The target is a Zeta toxin domain-containing protein from Mucilaginibacter.

Target sequence: MPVFTVVAGPNGAGKSTFSTFFSRPGTLIFDPDIEKFKIEKQFPDIAEEALESAVNRVYLNFQTKALGTGLHLTVETNLRNDFLSESAELFKSAGYETRLIYLLLPDIAASMDRVALRVKQKGHFVDAASIKINFEQGPQNMLKISNYFDGVMLLSGINSNLAINTQPQLLLTLKNGKVVFKEQLIPDWCKDMVEFTEVAVANEQKPNRPKR

Starting minibinder: DIEELVEAFTSRGAGWKFAAAKDLLERYQAAPEEEKKGYAIKILQLLKIALRSAGNKEGVAIIEEKLDEYKKQ

In silico complex, binder last:
């Protein structure tokens, strides 16, 4: 069964490490940072809006290729919006299993440090308000699109740019709205996110929709 | 009603918990009548978590009373 995987989280959460870890050999992996870099190298004077549009077109090509070939597709994202819900529906209709994996960081400072390091390497100004918005809105968007996915997983993220070593661990897995794994010793800093997600994503018992 | 309650708490609340609870209101509004109770209970449970995390004891009590009303139906 082919798999469509979204690996989401704030900047610095370790999305590329986990996208590789969760992807089988031969999986198409869409990394927007890699694609932005490729486009900027070819078009150094590209306007920001045109860059964003070009990156989105590259994603649609990955989507079309995966759907046309039956290859697995993994997408890395900050979840700045809910547009991937449409992709999840499309892949589900094509017979894919769909998974949403969300990576947590302990605080916004960890995310800002990762982005600040990237800016120093590239020499660009960092809009701290945008980093904050991405960090704060990601959980909302994850919860907003979660019902479009067969599986939802929460993991602790990795922040290798700080002296703080947040060990990666699986915290919560829901499958079709049912908890199939919950870590017994959840770190205090992620307890609210785990509890909220469990309530938000779990299906309550009700008159059923028709099964397939 | 639940729409007024959700708006009252989310208009003052900051952060993703209040925003996520408000987002589920759209699903409540679009749901068939037989499903609305389940969405309402979920929204109230999420608001309770958000208000508890914000330290709003009065808000938690209001939400718990509303939840009890749904459970008696």
């Amino acid at each position: 069964m082919p798999v469509f995987t979204v690996v989401a989280g704030p900047n610095g959460a370790g999305k590329s490490t986990f996208s590789t870890f969760f992807s089988r050999p031969g999986t198409l992996i869409f990394d927007p940072d890699i694609e932005k870099f490729k486009i900027e190298k070819q078009f150094p004077d590209i306007a920001e809006e045109a860059l964003e549009s070009a990156v989105n077109r590259v994603y649609l090509n990955f989507q079309t290729k995966a759907l046309g070939t039956g290859l697995h597709l993994t997408v890395e994202t900050n979840l700045r919006n809910d547009f991937l819900s449409e992709s999840a529906e499309l892949f589900k209709s094509a017979g894919y299993e769909t998974r949403l994996i969300y990576l947590l960081l302990p605080d916004i400072a960890a995310s800002m440090d990762r982005v600040a390091l990237r800016v120093k390497q590239k020499g660009h100004f960092v809009d701290a308000a945008s980093i904050k918005i991405n960090f704060e809105q990601g959980p909302q968007n994850m919860l907003k699109i979660s019902n479009y996915f067969d599986g939802v997983m929460l993991l602790s993220g990795i922040n290798s740019n700080l002296a703080i070593n947040t060990q990666p661990q699986l915290l919560l897995t829901l499958k079709n709205g049912k908890v199939v794994f919950k870590e017994q010793l959840i770190p205090d800093w992620c307890k609210d996110m785990v509890e909220f997600t469990e309530v938000a994503v779990a299906n309550e018992q009700k008159p059923n929709r028709p099964k397939r | 009603d639940i729409e007024e309650l959700v708006e009252a708490f989310t208009s003052r609340g900051a952060g993703w918990k209040f925003a996520a609870a408000k987002d589920l209101l759209e699903r409540y509004q679009a749901a068939p009548e037989e499903e609305k109770k389940g969405y309402a209970i979920k929204i109230l449970q999420l608001l309770k978590i958000a208000l508890r995390s914000a330290g709003n004891k009065e808000g938690v009590a209001i939400i718990e009373e509303k939840l009890d009303e749904y459970k008696k139906q």

All structures and binding effects described here were computed rather than measured.

## Mutant 1: position 49

I49D, in the binder's third helix, made predicted binding far weaker. Ile49 had rested against the target's Glu195, Phe196 and Val199, and with aspartate there the complex could not be modelled reliably. A short, charged side chain probably covered the nonpolar residues poorly and was repelled by Glu195.

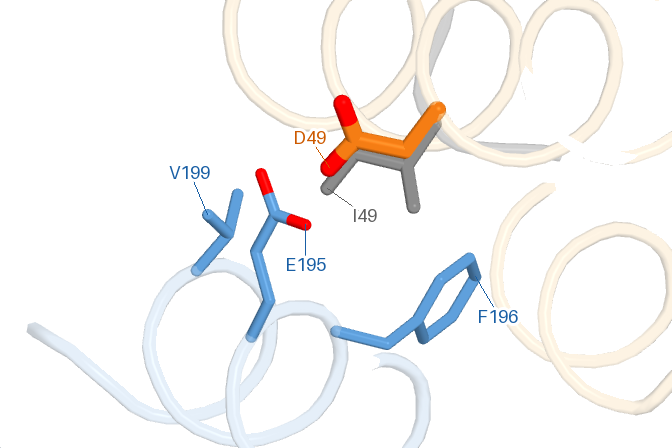
I49D overlaid on the earlier pose near Glu195, Phe196 and Val199, with the old side chain gray, the new one orange and target residues blue. The close-ups each come from a single predicted structure, whose polar contacts are dashed; some don't hold up in repeat predictions, and the text doesn't count them.

## Mutant 2: positions 27, 37, 46 and 49

R27M, K37Y, L46E and I49L together gave a much poorer predicted binder, whose placement was uncertain. Methionine could not reproduce Arg27's hydrogen bonds to the target's Asn147 and Lys144 backbone. Glutamate brought charge where Leu46 had met the target's nonpolar Phe196, Val199 and Ala200. Either could have hurt, but neither was tested alone.

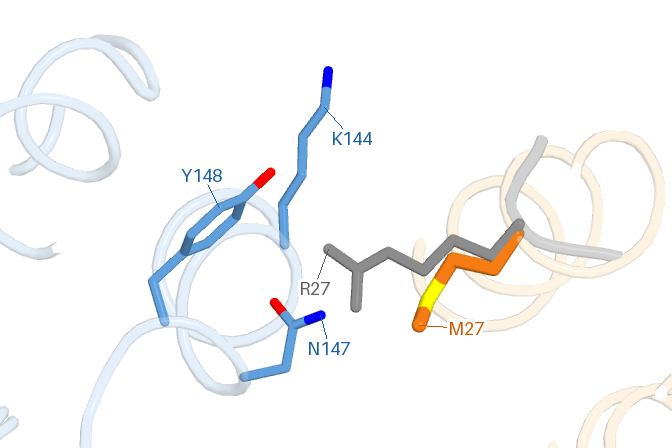
R27M overlaid on the earlier pose, with target Lys144, Asn147 and Tyr148.

## Mutant 3: position 19

A19V, in the second helix, left predicted binding about the same and was not kept. Valine touched the target's Gln140, as alanine had. Elsewhere the binder's Trp16 reached Gln140 and Ile49 reached Asp192, while Asp23 lost its hydrogen bond to Gln140 and Arg27 its bond to the Lys144 backbone. Gains and losses may have cancelled.

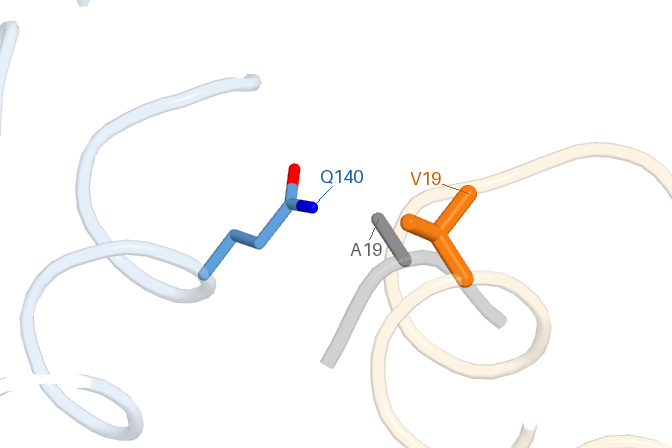
A19V beside target Gln140.

## Mutant 4: position 53

With S53M, the design was inferior by the score. Ser53, in the third helix, had formed a hydrogen bond with the target's Asp192, whereas methionine only lay against it. The binder's Gln45 also lost touch with Val199. A small hydroxyl donor apparently suited the carboxylate better than a long nonpolar chain.

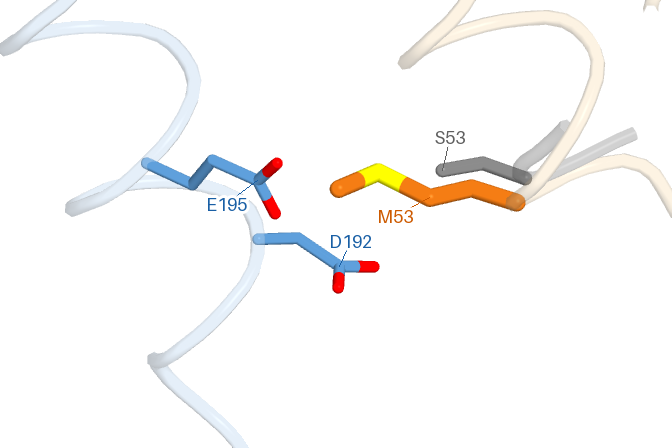
S53M with target Asp192 and Glu195.

## Mutant 5: position 49

I49M made no appreciable difference to predicted binding, and isoleucine stayed. Methionine preserved the packing on the target's Glu195, Phe196 and Val199, although the binder's Arg52 lost its salt bridge to Glu195. Set beside the aspartate result, this suggested that nonpolar bulk mattered more here than exact shape.

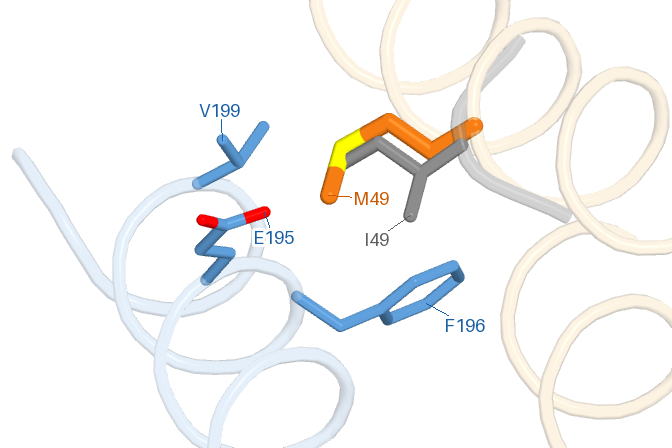
I49M with target Glu195, Phe196 and Val199.

## Mutant 6: position 45

Predicted binding was stronger with Q45R, which became the best design so far. Arginine, in the third helix, leaned on the target's Val199 just as glutamine had. Positive charge might have suited the nearby acidic surface, but no new salt bridge appeared, and the contacts did not explain the gain.

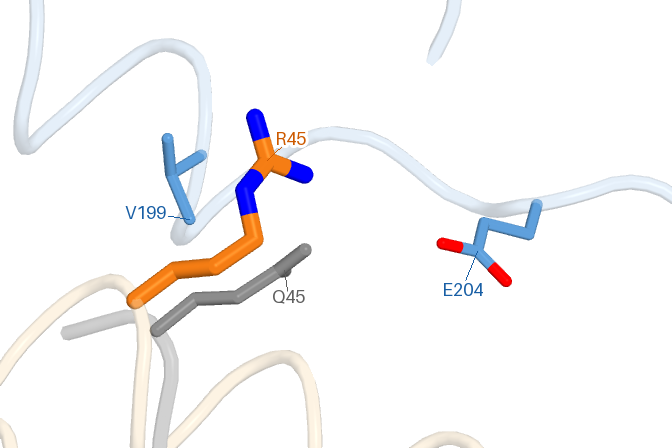
Q45R with target Val199 and Glu204.

## Mutant 7: positions 42, 45, 46 and 52

Combining K42R, R45I, L46N and R52L left the design far inferior by the score, with no dependable binding mode. Lys42 had donated hydrogen bonds to the target's backbone at Ala200 and Ala202, which arginine might not reach in the same way. Asparagine put a polar group against Phe196, and leucine could not replace Arg52's salt bridge to Glu195. Their separate costs were unknown.

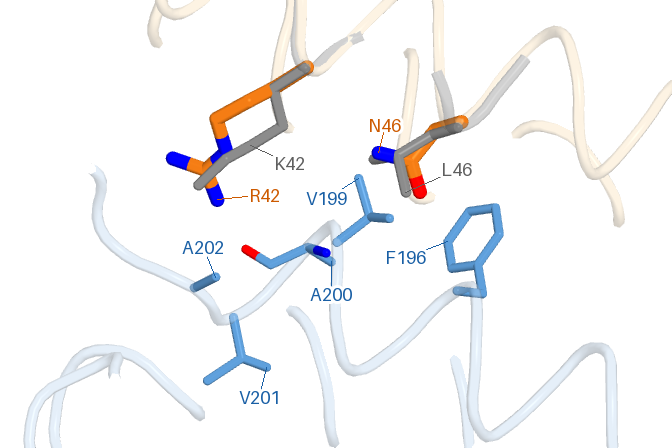
K42R and L46N overlaid on the earlier pose, with target Phe196, Val199, Ala200, Val201 and Ala202.

## Mutant 8: position 46

L46Y produced a better predicted binder and was carried forward with Arg45. Like leucine, tyrosine lay on the target's Phe196, Val199 and Ala200, and its broad ring may have covered them more fully. The binder's Trp16 gained contact with Gln140 and Ile49 with Asp192, while Lys42 shifted its packing from Ala200 to Val199. Those same adjustments had accompanied A19V without benefit, so they were not enough to explain the result.

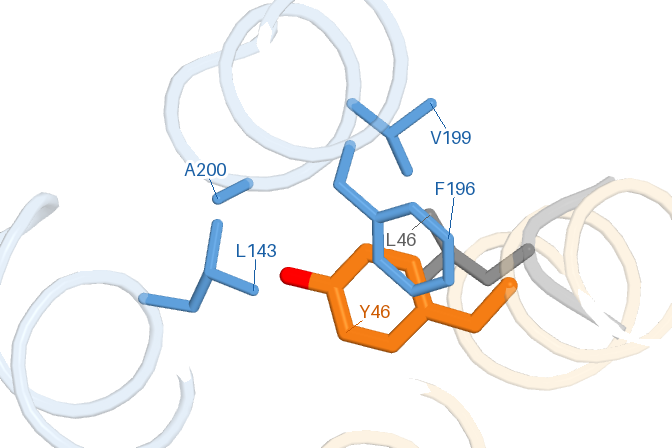
L46Y with target Leu143, Phe196, Val199 and Ala200.

## Mutant 9: positions 17, 27, 42 and 52

Predicted binding became much weaker when K17I, R27L, K42L and R52E were introduced, and the model found no convincing complex. The changes removed the side chains that formed salt bridges with the target's Asp192 and Glu195 and hydrogen bonds with its Lys144 and Ala200 backbone. Glu52 would also have faced a like charge in Glu195. The combined loss of polar pairing was a plausible cause.

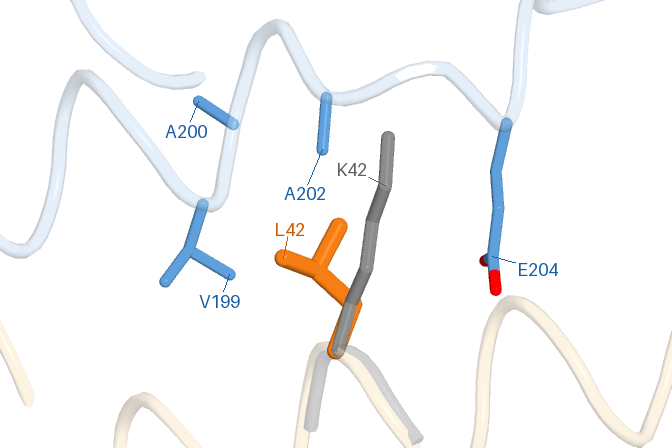
K42L overlaid on the earlier pose, with target Val199, Ala200, Ala202 and Glu204.

## Mutant 10: positions 4, 39, 46 and 49

The mutant carrying E4K, Y39K, Y46F and I49L was a far poorer predicted binder. Lys4 stayed clear of the target, Lys39 gained a salt bridge to its Glu204, Phe46 additionally reached Leu143, and Leu49 exchanged Asp192 for Val199. However, the binder shifted on the target, drawing Asp23 away from Gln140 and Lys42 from Val199. The new contacts evidently did not ensure a better fit, and no single change could be blamed.

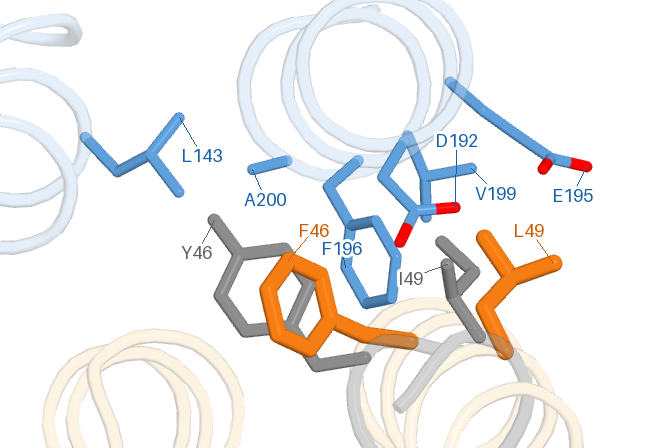
Y46F and I49L with target Leu143, Asp192, Glu195, Phe196, Val199 and Ala200.

## Mutant 11: positions 17, 41, 46 and 52

K17Q, I41H, Y46Q and R52K made predicted binding far weaker, leaving the binder's position unresolved. Gln17 lacked the charge to pair with the target's Asp192, and Gln46 replaced the aromatic cover over Phe196 with an amide. These seemed likelier causes than the charge-preserving change at 52 or the loss of Ile41, which had only grazed the target's Glu204.

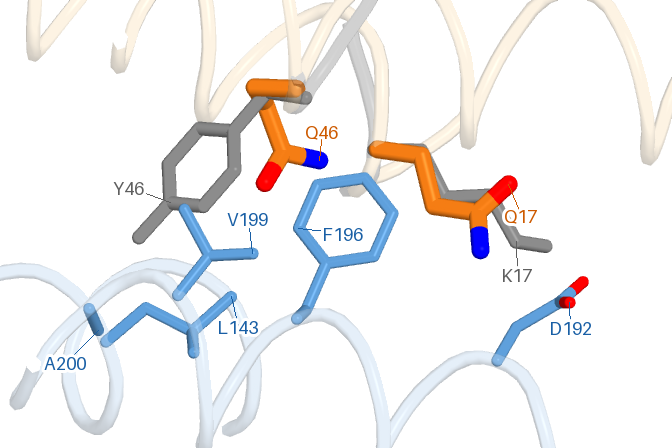
K17Q and Y46Q overlaid on the earlier pose, with target Leu143, Asp192, Phe196, Val199 and Ala200.

## Mutant 12: positions 20, 23, 27 and 52

A20S, D23E, R27E and R52M yielded a design much inferior by the score, again without a trustworthy pose. Serine added polarity where Ala20 had met the target's Phe196, and glutamate lengthened the side chain that had bonded to Gln140. Glu27 could not donate a hydrogen bond to the Lys144 backbone, nor could Met52 pair with Glu195. Any of these might have contributed.

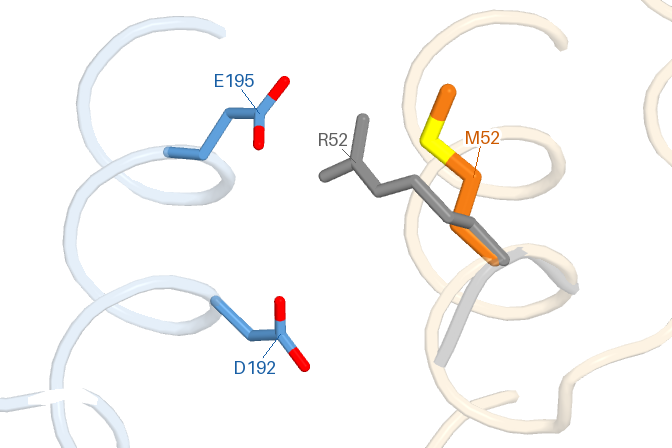
R52M overlaid on the earlier pose, with target Asp192 and Glu195.

## Mutant 13: positions 13, 18, 45 and 72

With G13I, F18K, R45Q and K72S, predicted binding was stronger, and this became the best design so far. Positions 13 (in a loop), 18 (second helix) and 72 (fourth helix) had no lasting contact with the target before or after. The restored Gln45 still touched Val199, while Asp23 lost the target's Gln140 and Tyr46 its Ala200. The contacts did not account for the improvement. Since arginine had earlier outperformed glutamine, the other changes may have helped indirectly, perhaps through the binder's fold.

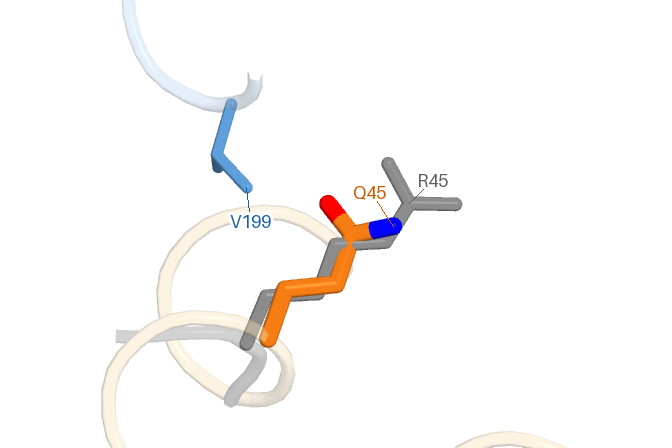
R45Q beside target Val199.

## Mutant 14: positions 17, 23, 50 and 53

A far poorer predicted binder, with no reliable docking, resulted from K17E, D23G, A50G and S53A. The target's Asp192 faced a negative charge in place of Lys17 and lost the Ser53 hydroxyl as well. The glycines removed Asp23's contact with Lys144 and Ala50's glancing contact with Phe196, and may also have loosened the binder's helices.

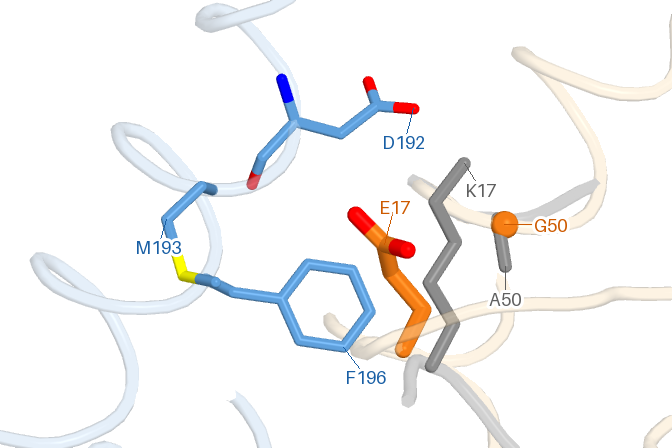
K17E and A50G overlaid on the earlier pose, with target Asp192, Met193 and Phe196.

## Mutant 15: positions 17, 39, 45 and 50

K17E, Y39K, Q45M and A50Y left predicted binding much weaker and the complex poorly defined. Glu17 again set like charges together at the target's Asp192, and tyrosine may have been too large for Ala50's place beside Phe196. The effects of Lys39 near Glu204 and Met45 near Val199 could not be separated from these.

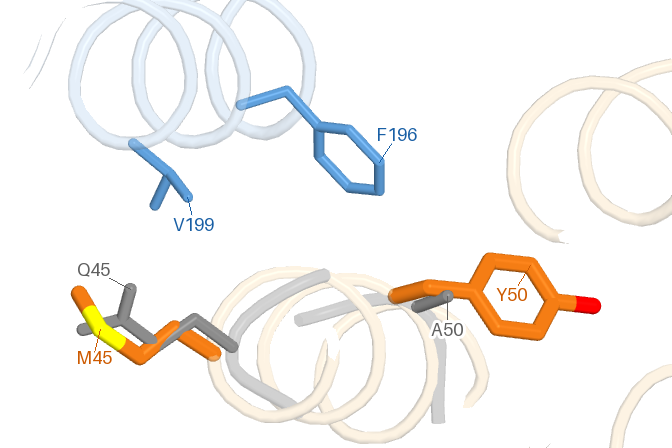
Q45M and A50Y overlaid on the earlier pose, with target Phe196 and Val199.

## The final design

Mutant 13 was the best overall and a far better predicted binder than the start, from which it differed by G13I, F18K, L46Y and K72S. Its interface was modelled with confidence.

Final sequence: DIEELVEAFTSRIAGWKKAAAKDLLERYQAAPEEEKKGYAIKILQYLKIALRSAGNKEGVAIIEEKLDEYKSQ

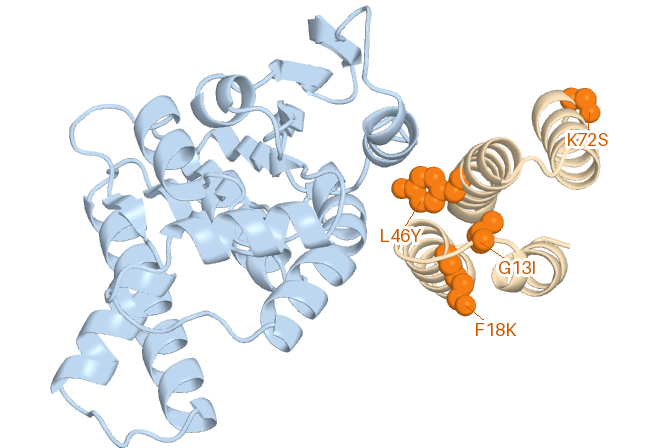
The final complex, with the target pale blue, the binder pale orange and side chains that differ from the start as orange spheres.

The predictions favored nonpolar cover around the target's Phe196, supplied by the binder's second and third helices. Trp16, which was never varied, also spanned Pro139, Leu143 and Met193, with small Ala20 alongside. Tyrosine was preferred to leucine at 46, and isoleucine or methionine suited 49.

Around this patch, the favored design matched the target's acids with positive charges and hydrogen-bond donors: Lys17 and Ser53 at Asp192, and Arg52 at Glu195. Arg27 and Lys42 bonded to the target's backbone at Lys144 and at Ala200 and Ala202. Position 45 accommodated glutamine or arginine against Val199.

The predictions argued most directly against aspartate at 49 and methionine at 53. They also disfavored designs that removed the positive charge at 17, placed glutamate, asparagine or glutamine at 46, or dismantled several polar pairings at once, though that evidence came only from combined changes.